# Mutating a minibinder against a Deinococcus N-acetyltransferase

The starting design was a helical minibinder of 86 residues, resting mainly by its third and fourth helices against an N-acetyltransferase from Deinococcus. Every verdict on binding here came from a prediction about the interface, and the structures too were computed, not measured.

Target sequence: MPERPAFPETLSTARLSLRVPTAADGPLMAPLINANLPHLRPWMPWAQVPLTAEQQSEHMAQAHDRFLRGEDVMYLIFKEERLIGSSGIHRIDWKVPMGDIGYWIDHTQQGHGYVSEVAAALTELALKPVAAGGLGFARIEIRCDARNDKSAAVARRLGYTQEARLKHNARDPQHPEHLRDTLVFARWP

Starting binder: MSKEKKEKVDKIAEALVKYFKENGLIDENGKVPDDNVFKALAFLKEKQGFSQEEIVNILYRLKNLGYVKDFEDLMYEVLYLVKKSQ

Here is the predicted structure of the unmutated complex.
């Protein structure tokens, strides 16, 4: 079997620090999610009801286990010592290799370019050759609800190509009797 | 979620796990097919009157116990189940 590159436990950007979570982060993450539910609900199926610190600690512990196994990686986003969001590289198919980037940020931290900064760092990590310390992906994706103009703008700003608009690809989390479209953005070396 | 609601969620999730084990629905990787998870949650919602919050939290609990394959995809379908009558 080909050896998988290890995910870095931490990453830095110009203004932000990213790190893999542990179970200890649940008490920090749960209040942040719950303070942002109105802003997350339109896009995130997991954000429809309040979450507990215990649920998030278990989620973070499982994310840490997947990081250790090389399956995918979640990165908590810090501005100095303040947790402001979450991100990661998910749905990794190591046979290509490829995956997709997800992210969200505290609504009070929007408007500063932080999401673009994180997404750029994760794109670089994904596409950089293994020999240079990257993941060596042949392809990296950003997918979003076609109505999510902010997320689509991030992908376009970072030079992603829109390859598809998938009609009726998922349900609208807030109005589940309606289907919604998914935009597929991709980059490759 | 209140302590009482959490205890109810945990109790039901563990009852579902027992059901899955007894019926041979846990695969070699410790996962239950998404269709079987969905059917169990649909039964709770439609026949037992569980609330949206309860159903979503039971799914979260099953995921955190390690029994769910495709959590985000399954959550999309579960949201249809719980919100279509609202």
């Amino acid at each position: 079997m080909p050896e998988r590159p290890a995910f870095p436990e931490t990453l830095s950007t110009a203004r932000l620090s990213l790190r893999v979570p542990t179970a200890a982060d649940g008490p920090l993450m749960a209040p942040l999610i719950n303070a942002n539910l109105p802003h997350l609900r339109p896009w995130m199926p997991w954000a429809q009801v309040p979450l507990t610190a215990e649920q998030q600690s278990e989620h973070m512990a499982q994310a840490h286990d997947r990081f250790l196994r090389g399956e995918d990686v979640m990165y908590l986003i810090f501005k100095e010592e303040r947790l402001i969001g979450s991100s990661g590289i998910h749905r990794i198919d190591w046979k290509v290799p490829m995956g997709d980037i997800g992210y969200w940020i505290d609504h009070t931290q929007q408007g500063h370019g932080y999401v673009s900064e994180v997404a750029a760092a994760l794109t670089e990590l994904a596409l950089k050759p293994v020999a240079a310390g990257g993941l060596g992906f042949a392809r990296i994706e950003i997918r979003c609800d076609a109505r999510n103009d902010k997320s689509a703008a991030v992908a376009r700003r970072l030079g992603y190509t829109q390859e598809a608009r998938l009609k009726h690809n998922a349900r609208d989390p807030q109005h589940p009797e309606h289907l919604r479209d998914t935009l597929v953005f991709a980059r490759w070396p | 979620m209140s302590k009482e609601k959490k205890e109810k969620v945990d109790k039901i999730a563990e009852a579902l796990v027992k059901y899955f084990k007894e019926n041979g629905l846990i695969d070699e990787n410790g996962k239950v097919p998404d269709d079987n998870v969905f059917k169990a949650l649909a039964f709770l919602k439609e026949k037992q009157g569980f609330s949206q919050e309860e159903i979503v939290n039971i799914l979260y609990r099953l995921k955190n116990l390690g029994y769910v394959k495709d959590f985000e995809d399954l959550m999309y379908e579960v949201l249809y189940l719980v919100k279509k009558s609202q």

The binder's third helix lay along target V49 and L51 and a polar target helix bearing Q55, E58, H59 and Q62. Its fourth helix bridged two target loops, one around P45 and the other around R171, P173 and P176. Each mutant was made from, and compared with, the best design so far, called the baseline. All mutations were in the binder.

1. The first mutant combined N to L at position 57 with L to P at position 79. In the third helix, N57 had hydrogen-bonded to target Q55, and in the fourth, L79 had rested against target P45 and Q48. Predicted binding was weaker, and the starting design stayed. No reliable pose emerged. Proline may have disrupted the helix, and leucine cannot make asparagine's side-chain hydrogen bond, so either could have contributed.

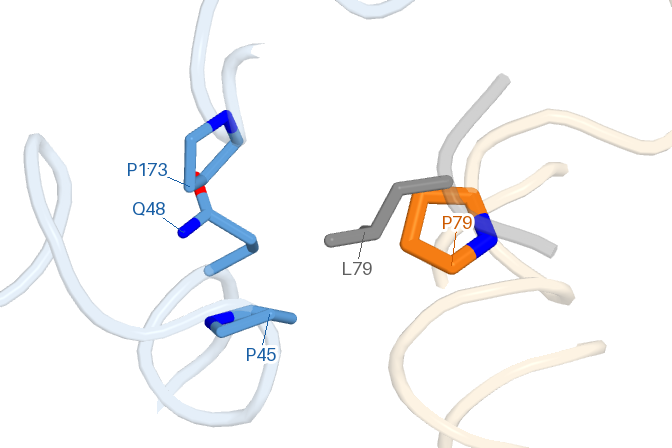
L to P at position 79, with the old side chain in gray, the new one in orange, and target P45, Q48 and P173 in blue. Throughout, dashed lines are the polar contacts of just the one model drawn; only those that persist from model to model count as bonds in the text.

2. K to R at position 69 changed a loop residue with no lasting target contact. The result was a predicted gain, and this became the baseline. The arginine found no steady partner either. Binder L79 picked up target P176, while binder K83 lost its hydrogen bonds to target Q48 and P173. These shifts did not clearly explain the gain.

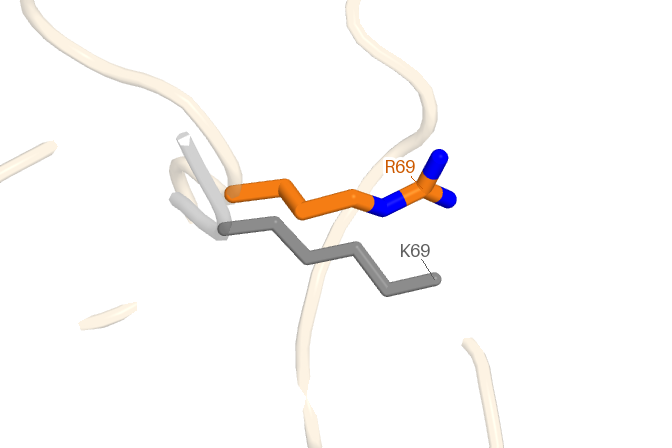
K to R at position 69, with no target residue near enough to draw.

3. This mutant carried K to Y at position 31, Q to E at position 48 and K to F at position 63. Only K63, in the third helix, had held steady contacts, hydrogen-bonding to target H59 and Q62. Predicted binding was stronger, and all three were kept. Binder Y31 reached from its loop to hydrogen-bond with target R69 and E71, F63 lay against target H59, and binder E48 had no partner. Binder E72 also met target W46, and binder D73 paired with target R91. The aromatic contacts may have helped, as may removing a positive charge that had started near target R66, but no single mutation could be credited.

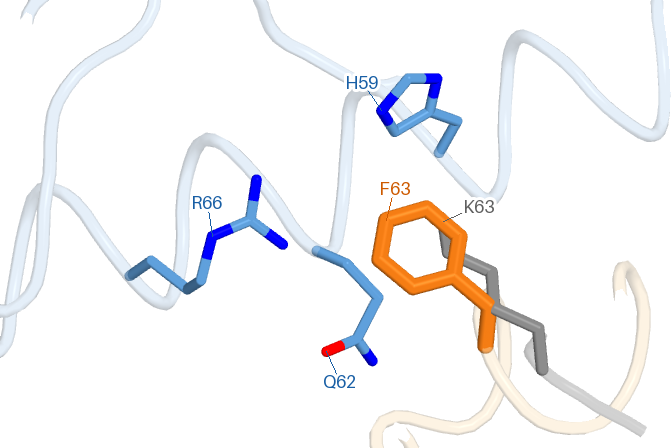
K to F at position 63, beside target H59, Q62 and R66.

4. L to P at position 79 was tried alone, replacing a leucine that touched target P45, Q48 and P176. A large predicted loss ruled it out. The binder could not be placed with confidence. Proline lacks the backbone hydrogen that a helix uses for bonding, so it probably distorted the fourth helix as well as removing leucine's packing.

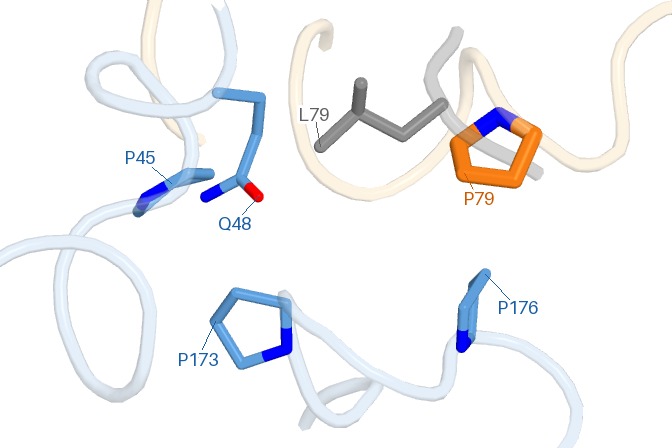
L to P at position 79, among target P45, Q48, P173 and P176.

5. Y to M at position 67 altered a loop residue with no regular partner on the target. Predicted binding hardly moved, and the baseline stood. Methionine made no steady contact either, suggesting that this side chain contributed little to the interface.

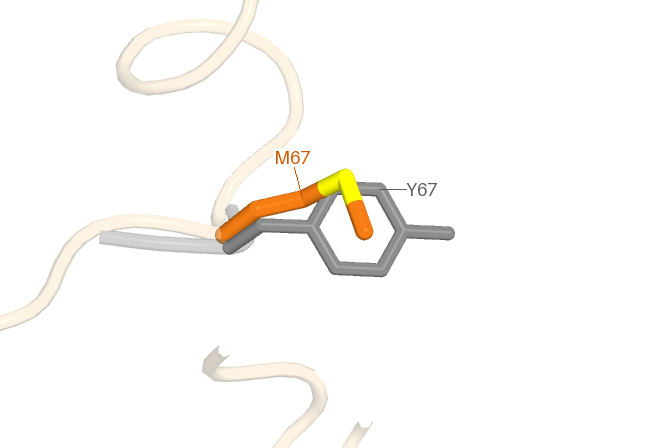
Y to M at position 67, with no target residue within drawing range.

6. N to K at position 64 replaced a third-helix residue that lay against target E58 and H59. It had also hydrogen-bonded to the backbone of target Q55 and, through its own backbone, to target Q62. Predicted binding was much weaker, so asparagine stayed. There was no dependable pose to inspect. Despite the acidic E58 nearby, lysine was probably too long for a site where a short amide met the target's backbone.

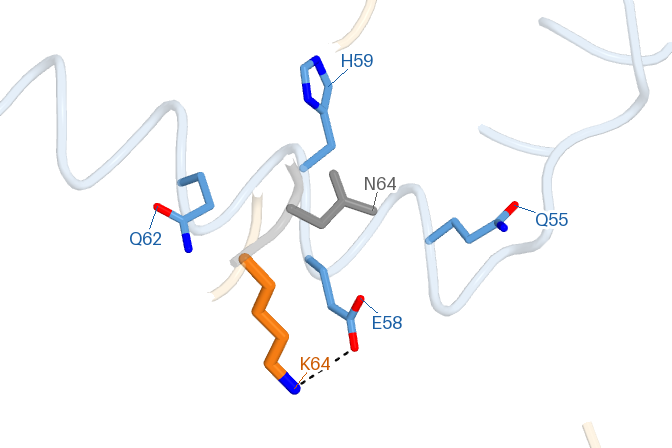
N to K at position 64, with target Q55, E58, H59 and Q62.

7. Three mutations came together: K to I at position 6, R to G at position 61 and L to K at position 79. K6, in the first helix, had formed a salt bridge with target E54, and R61, in the third, with target E58. L79 had sat against target P45, Q48 and P176. The predicted loss was large, and none was kept. The pose was uncertain. Removing salt bridges, putting flexible glycine in a helix and setting a charge among prolines were all plausible causes.

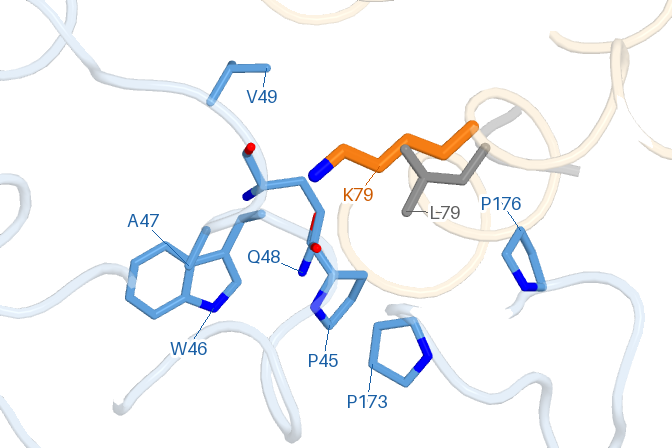
L to K at position 79, laid onto the earlier design's pose, with target P45, W46, A47, Q48, V49, P173 and P176.

8. I to V at position 26 shortened a loop side chain that had no stable target contact. The prediction was essentially unchanged, and isoleucine remained. Valine also stayed out of the interface, and the binder apparently tolerated the missing carbon.

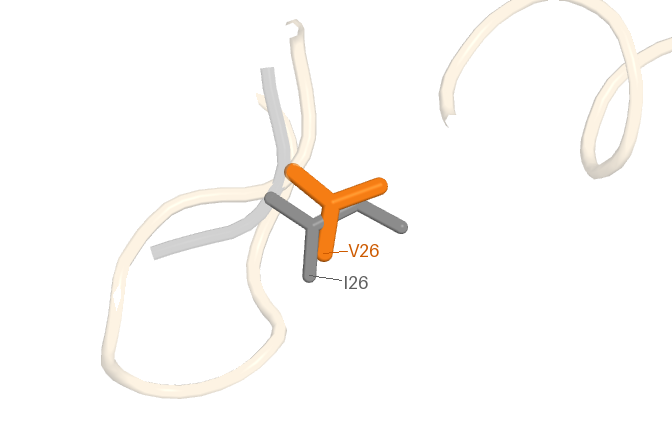
I to V at position 26, with no target residue close enough to show.

9. Y to F at position 80 took the hydroxyl off a fourth-helix ring lying against target R171, P176 and E177. Predicted binding held level, so the baseline kept tyrosine. Phenylalanine touched the same residues, and binder F71 settled against target W46. The ring seemed to supply the packing without needing the hydroxyl.

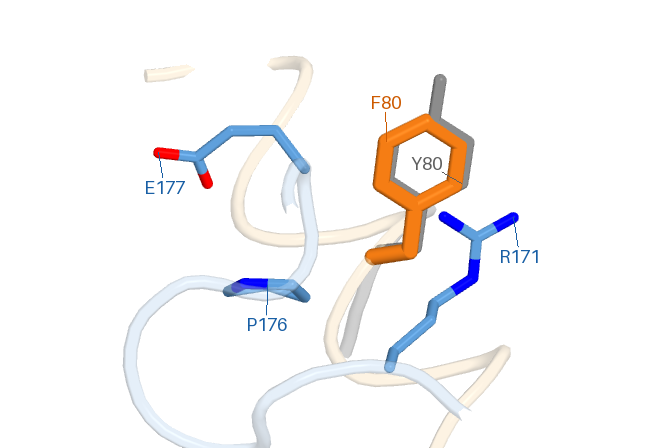
Y to F at position 80, next to target R171, P176 and E177.

10. E to F at position 72 replaced a fourth-helix glutamate in contact with target P45 and W46. It brought a predicted loss and was dropped. Phenylalanine kept both neighbors, and binder V56 gained packing with target V49, so the contacts gave no clear explanation. The negative charge may have suited a spot near target R91.

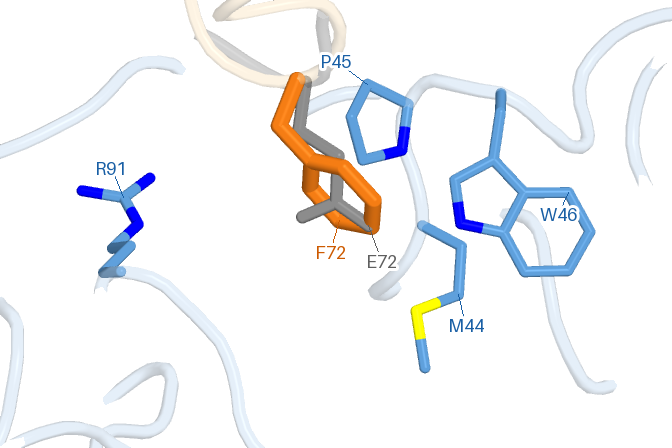
E to F at position 72, with target M44, P45, W46 and R91.

11. Q to R at position 52 was paired with V to I at position 56, both in the third helix. Q52 had no consistent contact, and V56 only grazed target V49. Predicted binding strengthened, and both entered the baseline. I56 now sat against target V49, while R52 brushed target Q48 and V49. Binder Y31 lost its hydrogen bond to target R69, and binder E72 its packing with target W46. Isoleucine's extra carbon may have filled a hydrophobic gap, though its effect could not be separated from the arginine's.

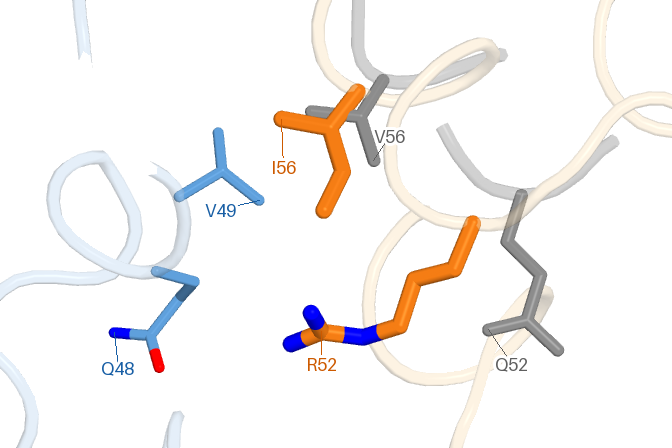
V to I at position 56 and Q to R at position 52, near target Q48 and V49.

12. L to Y at position 79 put an aromatic ring where leucine now met target P45, Q48, P173 and P176. Predicted binding fell sharply, and leucine was retained. No trustworthy pose was found. Tyrosine is compatible with a helix, so the likelier problem was fitting its bulk and hydroxyl between the target's loops.

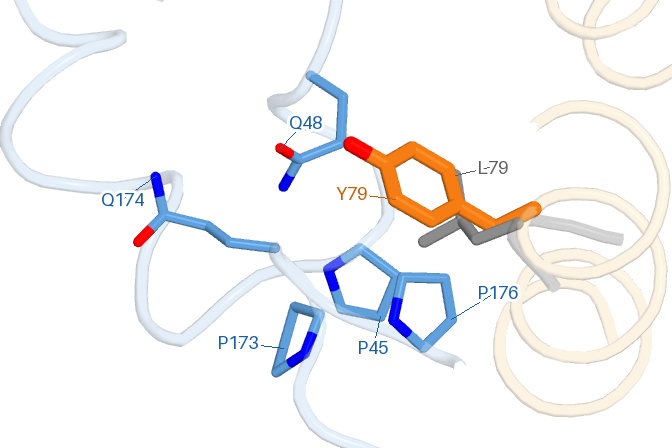
L to Y at position 79, among target P45, Q48, P173, Q174 and P176.

13. N to H at position 57 exchanged a side chain that hydrogen-bonded to target Q55. Predicted binding was about the same, and the mutation was not adopted. Histidine preserved that bond and added contact with target V49. Either polar residue appeared adequate, with no evident benefit from the extra packing.

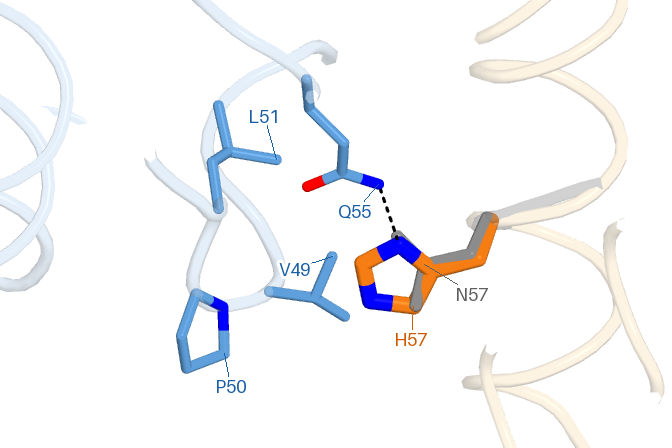
N to H at position 57, beside target V49, P50, L51 and Q55.

14. This mutant joined K to W at position 6, Y to V at position 60 and Q to H at position 86. K6 had a salt bridge with target E54, and the terminal Q86 had no steady contact. Y60, in the third helix, had leaned on target W46 and L51 and hydrogen-bonded to the W46 backbone. A large predicted loss left the baseline in place. W6 touched target E54 without the charge pairing, V60 scarcely reached target Q55, and H86 remained free, although binder E72 gained contacts with target W46. Losing the tyrosine's reach, the salt bridge or both probably accounted for the result.

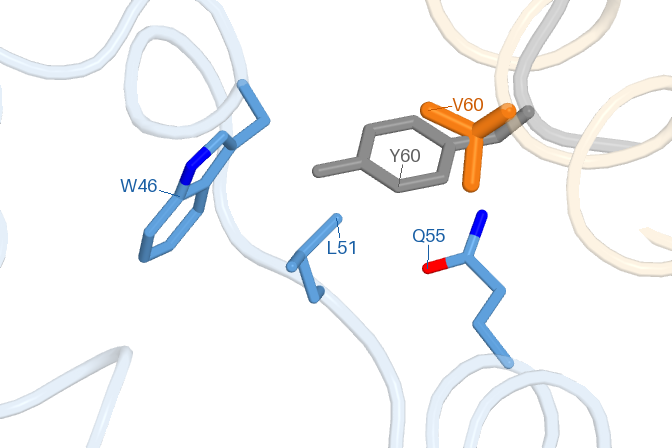
Y to V at position 60, with target W46, L51 and Q55.

15. F to L at position 71 changed a fourth-helix residue that only skimmed target W46. Predicted binding was stronger, and leucine was carried forward. Its own contact remained marginal. Elsewhere, binder D70 formed a salt bridge with target R91, and binder Y31 gained a hydrogen bond to target R66 and packing with target E71. Binder N64 lost its backbone bond to target Q62. The smaller side chain may have let the neighboring loop settle differently.

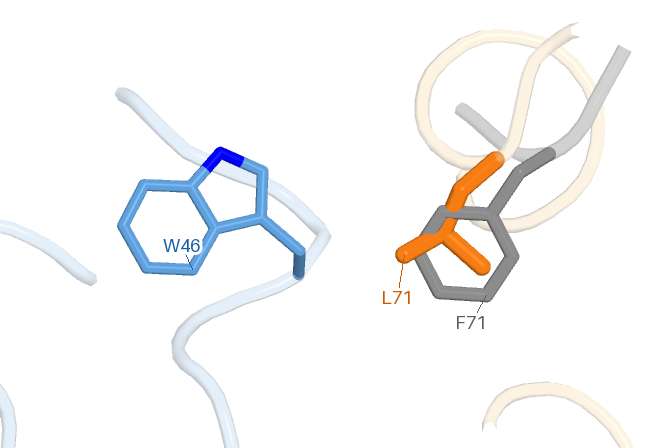
F to L at position 71, near target W46.

16. Y to K at position 31, N to H at position 57 and R to K at position 69 were made together. Y31 had hydrogen-bonded to target R66 and E71, and N57 to target Q55. Binder R69 had by now formed a salt bridge with target E71. The outcome was a predicted loss, and the baseline held. Neither lysine kept a steady contact, and binder F63 let go of target H59 and Q62. H57 touched target V49 and hydrogen-bonded to target Q55 and the P50 backbone. Since histidine alone had been neutral earlier, the two loop mutations were the likelier cause.

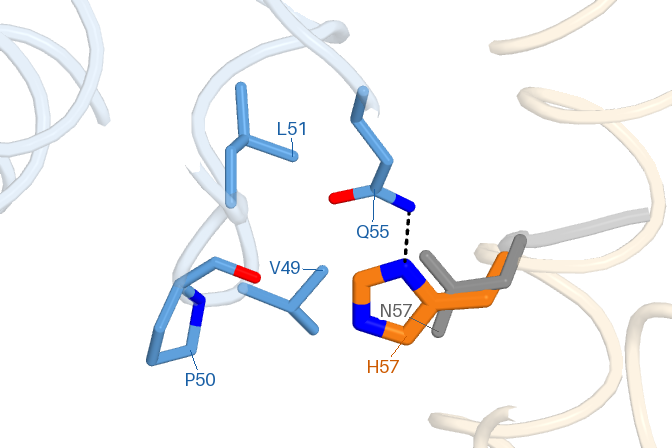
N to H at position 57, with target V49, P50, L51 and Q55.

17. R to K at position 61 swapped one positive residue for another at the salt bridge to target E58. This gave a predicted gain and a new baseline. Lysine made the same bridge, so the contacts did not reveal why it was favored.

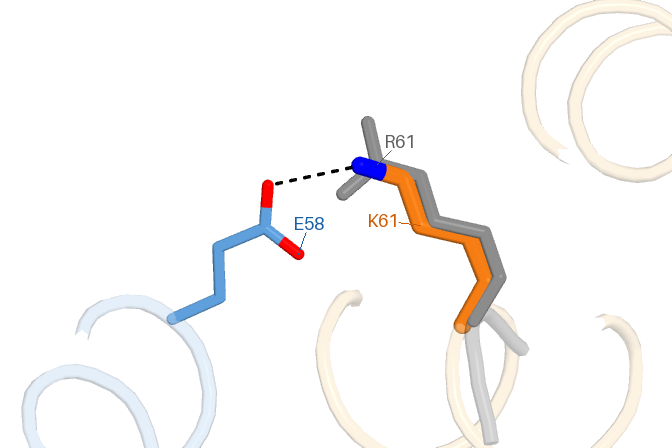
R to K at position 61, beside target E58.

18. K to N at position 61 put a shorter, neutral side chain in place of the lysine paired with target E58. Predicted binding was far weaker, and lysine stayed. Asparagine hardly reached target Q55 and E58, and binder Y31 lost its hydrogen bond to target R66. The position appeared to need the length and positive charge shared by arginine and lysine.

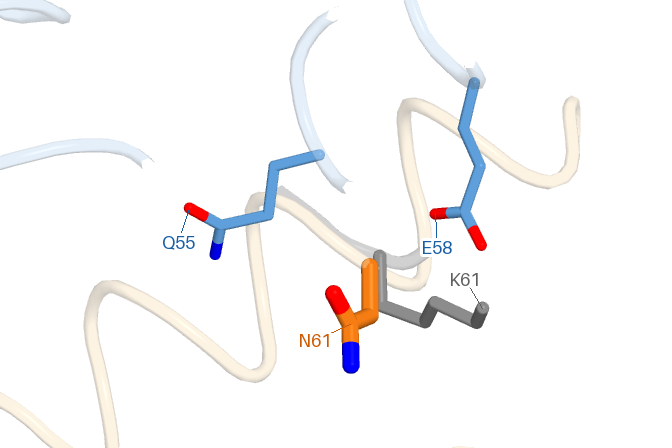
K to N at position 61, near target Q55 and E58.

The best design was mutant 17, with a confidently modelled interface and much stronger predicted binding than the start. Its new residues were Y31, E48, R52, I56, K61, F63, R69 and L71.

Final binder: MSKEKKEKVDKIAEALVKYFKENGLIDENGYVPDDNVFKALAFLKEKEGFSREEIINILYKLFNLGYVRDLEDLMYEVLYLVKKSQ

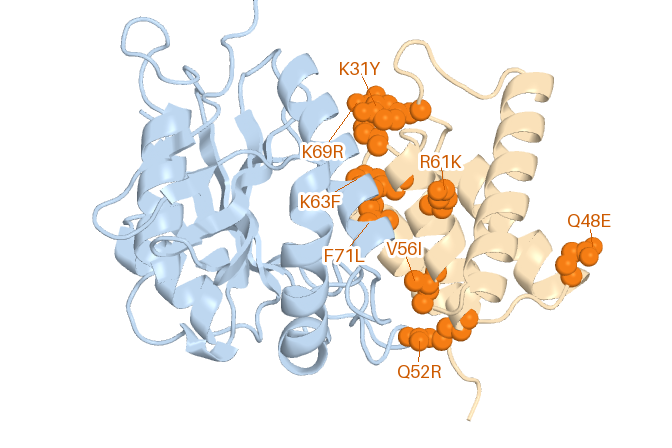
The final complex, with the target in pale blue, the binder in pale orange and side chains that differ from the start as orange spheres.

At the target's proline-rich loops, the predictions favored an intact fourth helix with leucine at binder position 79 and an aromatic ring, Y or F, at 80. Glutamate was preferred to phenylalanine at 72. Binder M75, Y76 and E77 also contacted these loops, but were never varied.

Along the target's helix, the predictions favored a short amide at binder position 64 and a long positive side chain at 61, preferably lysine, facing target E58. Either N or H at 57 served target Q55. Just off the contact surface, leucine was preferred at binder position 71 and arginine at 69, the latter eventually pairing with target E71. Support for binder K6 opposite target E54, Y31 at target E71, I56 against target V49, and Y60 and F63 around target H59 came only from combined mutations and was less certain.

The predictions argued against proline or a bulky ring at binder position 79, lysine at 64 and a short neutral residue at 61. More tentatively, they also argued against a charge at 79 or a small side chain at 60.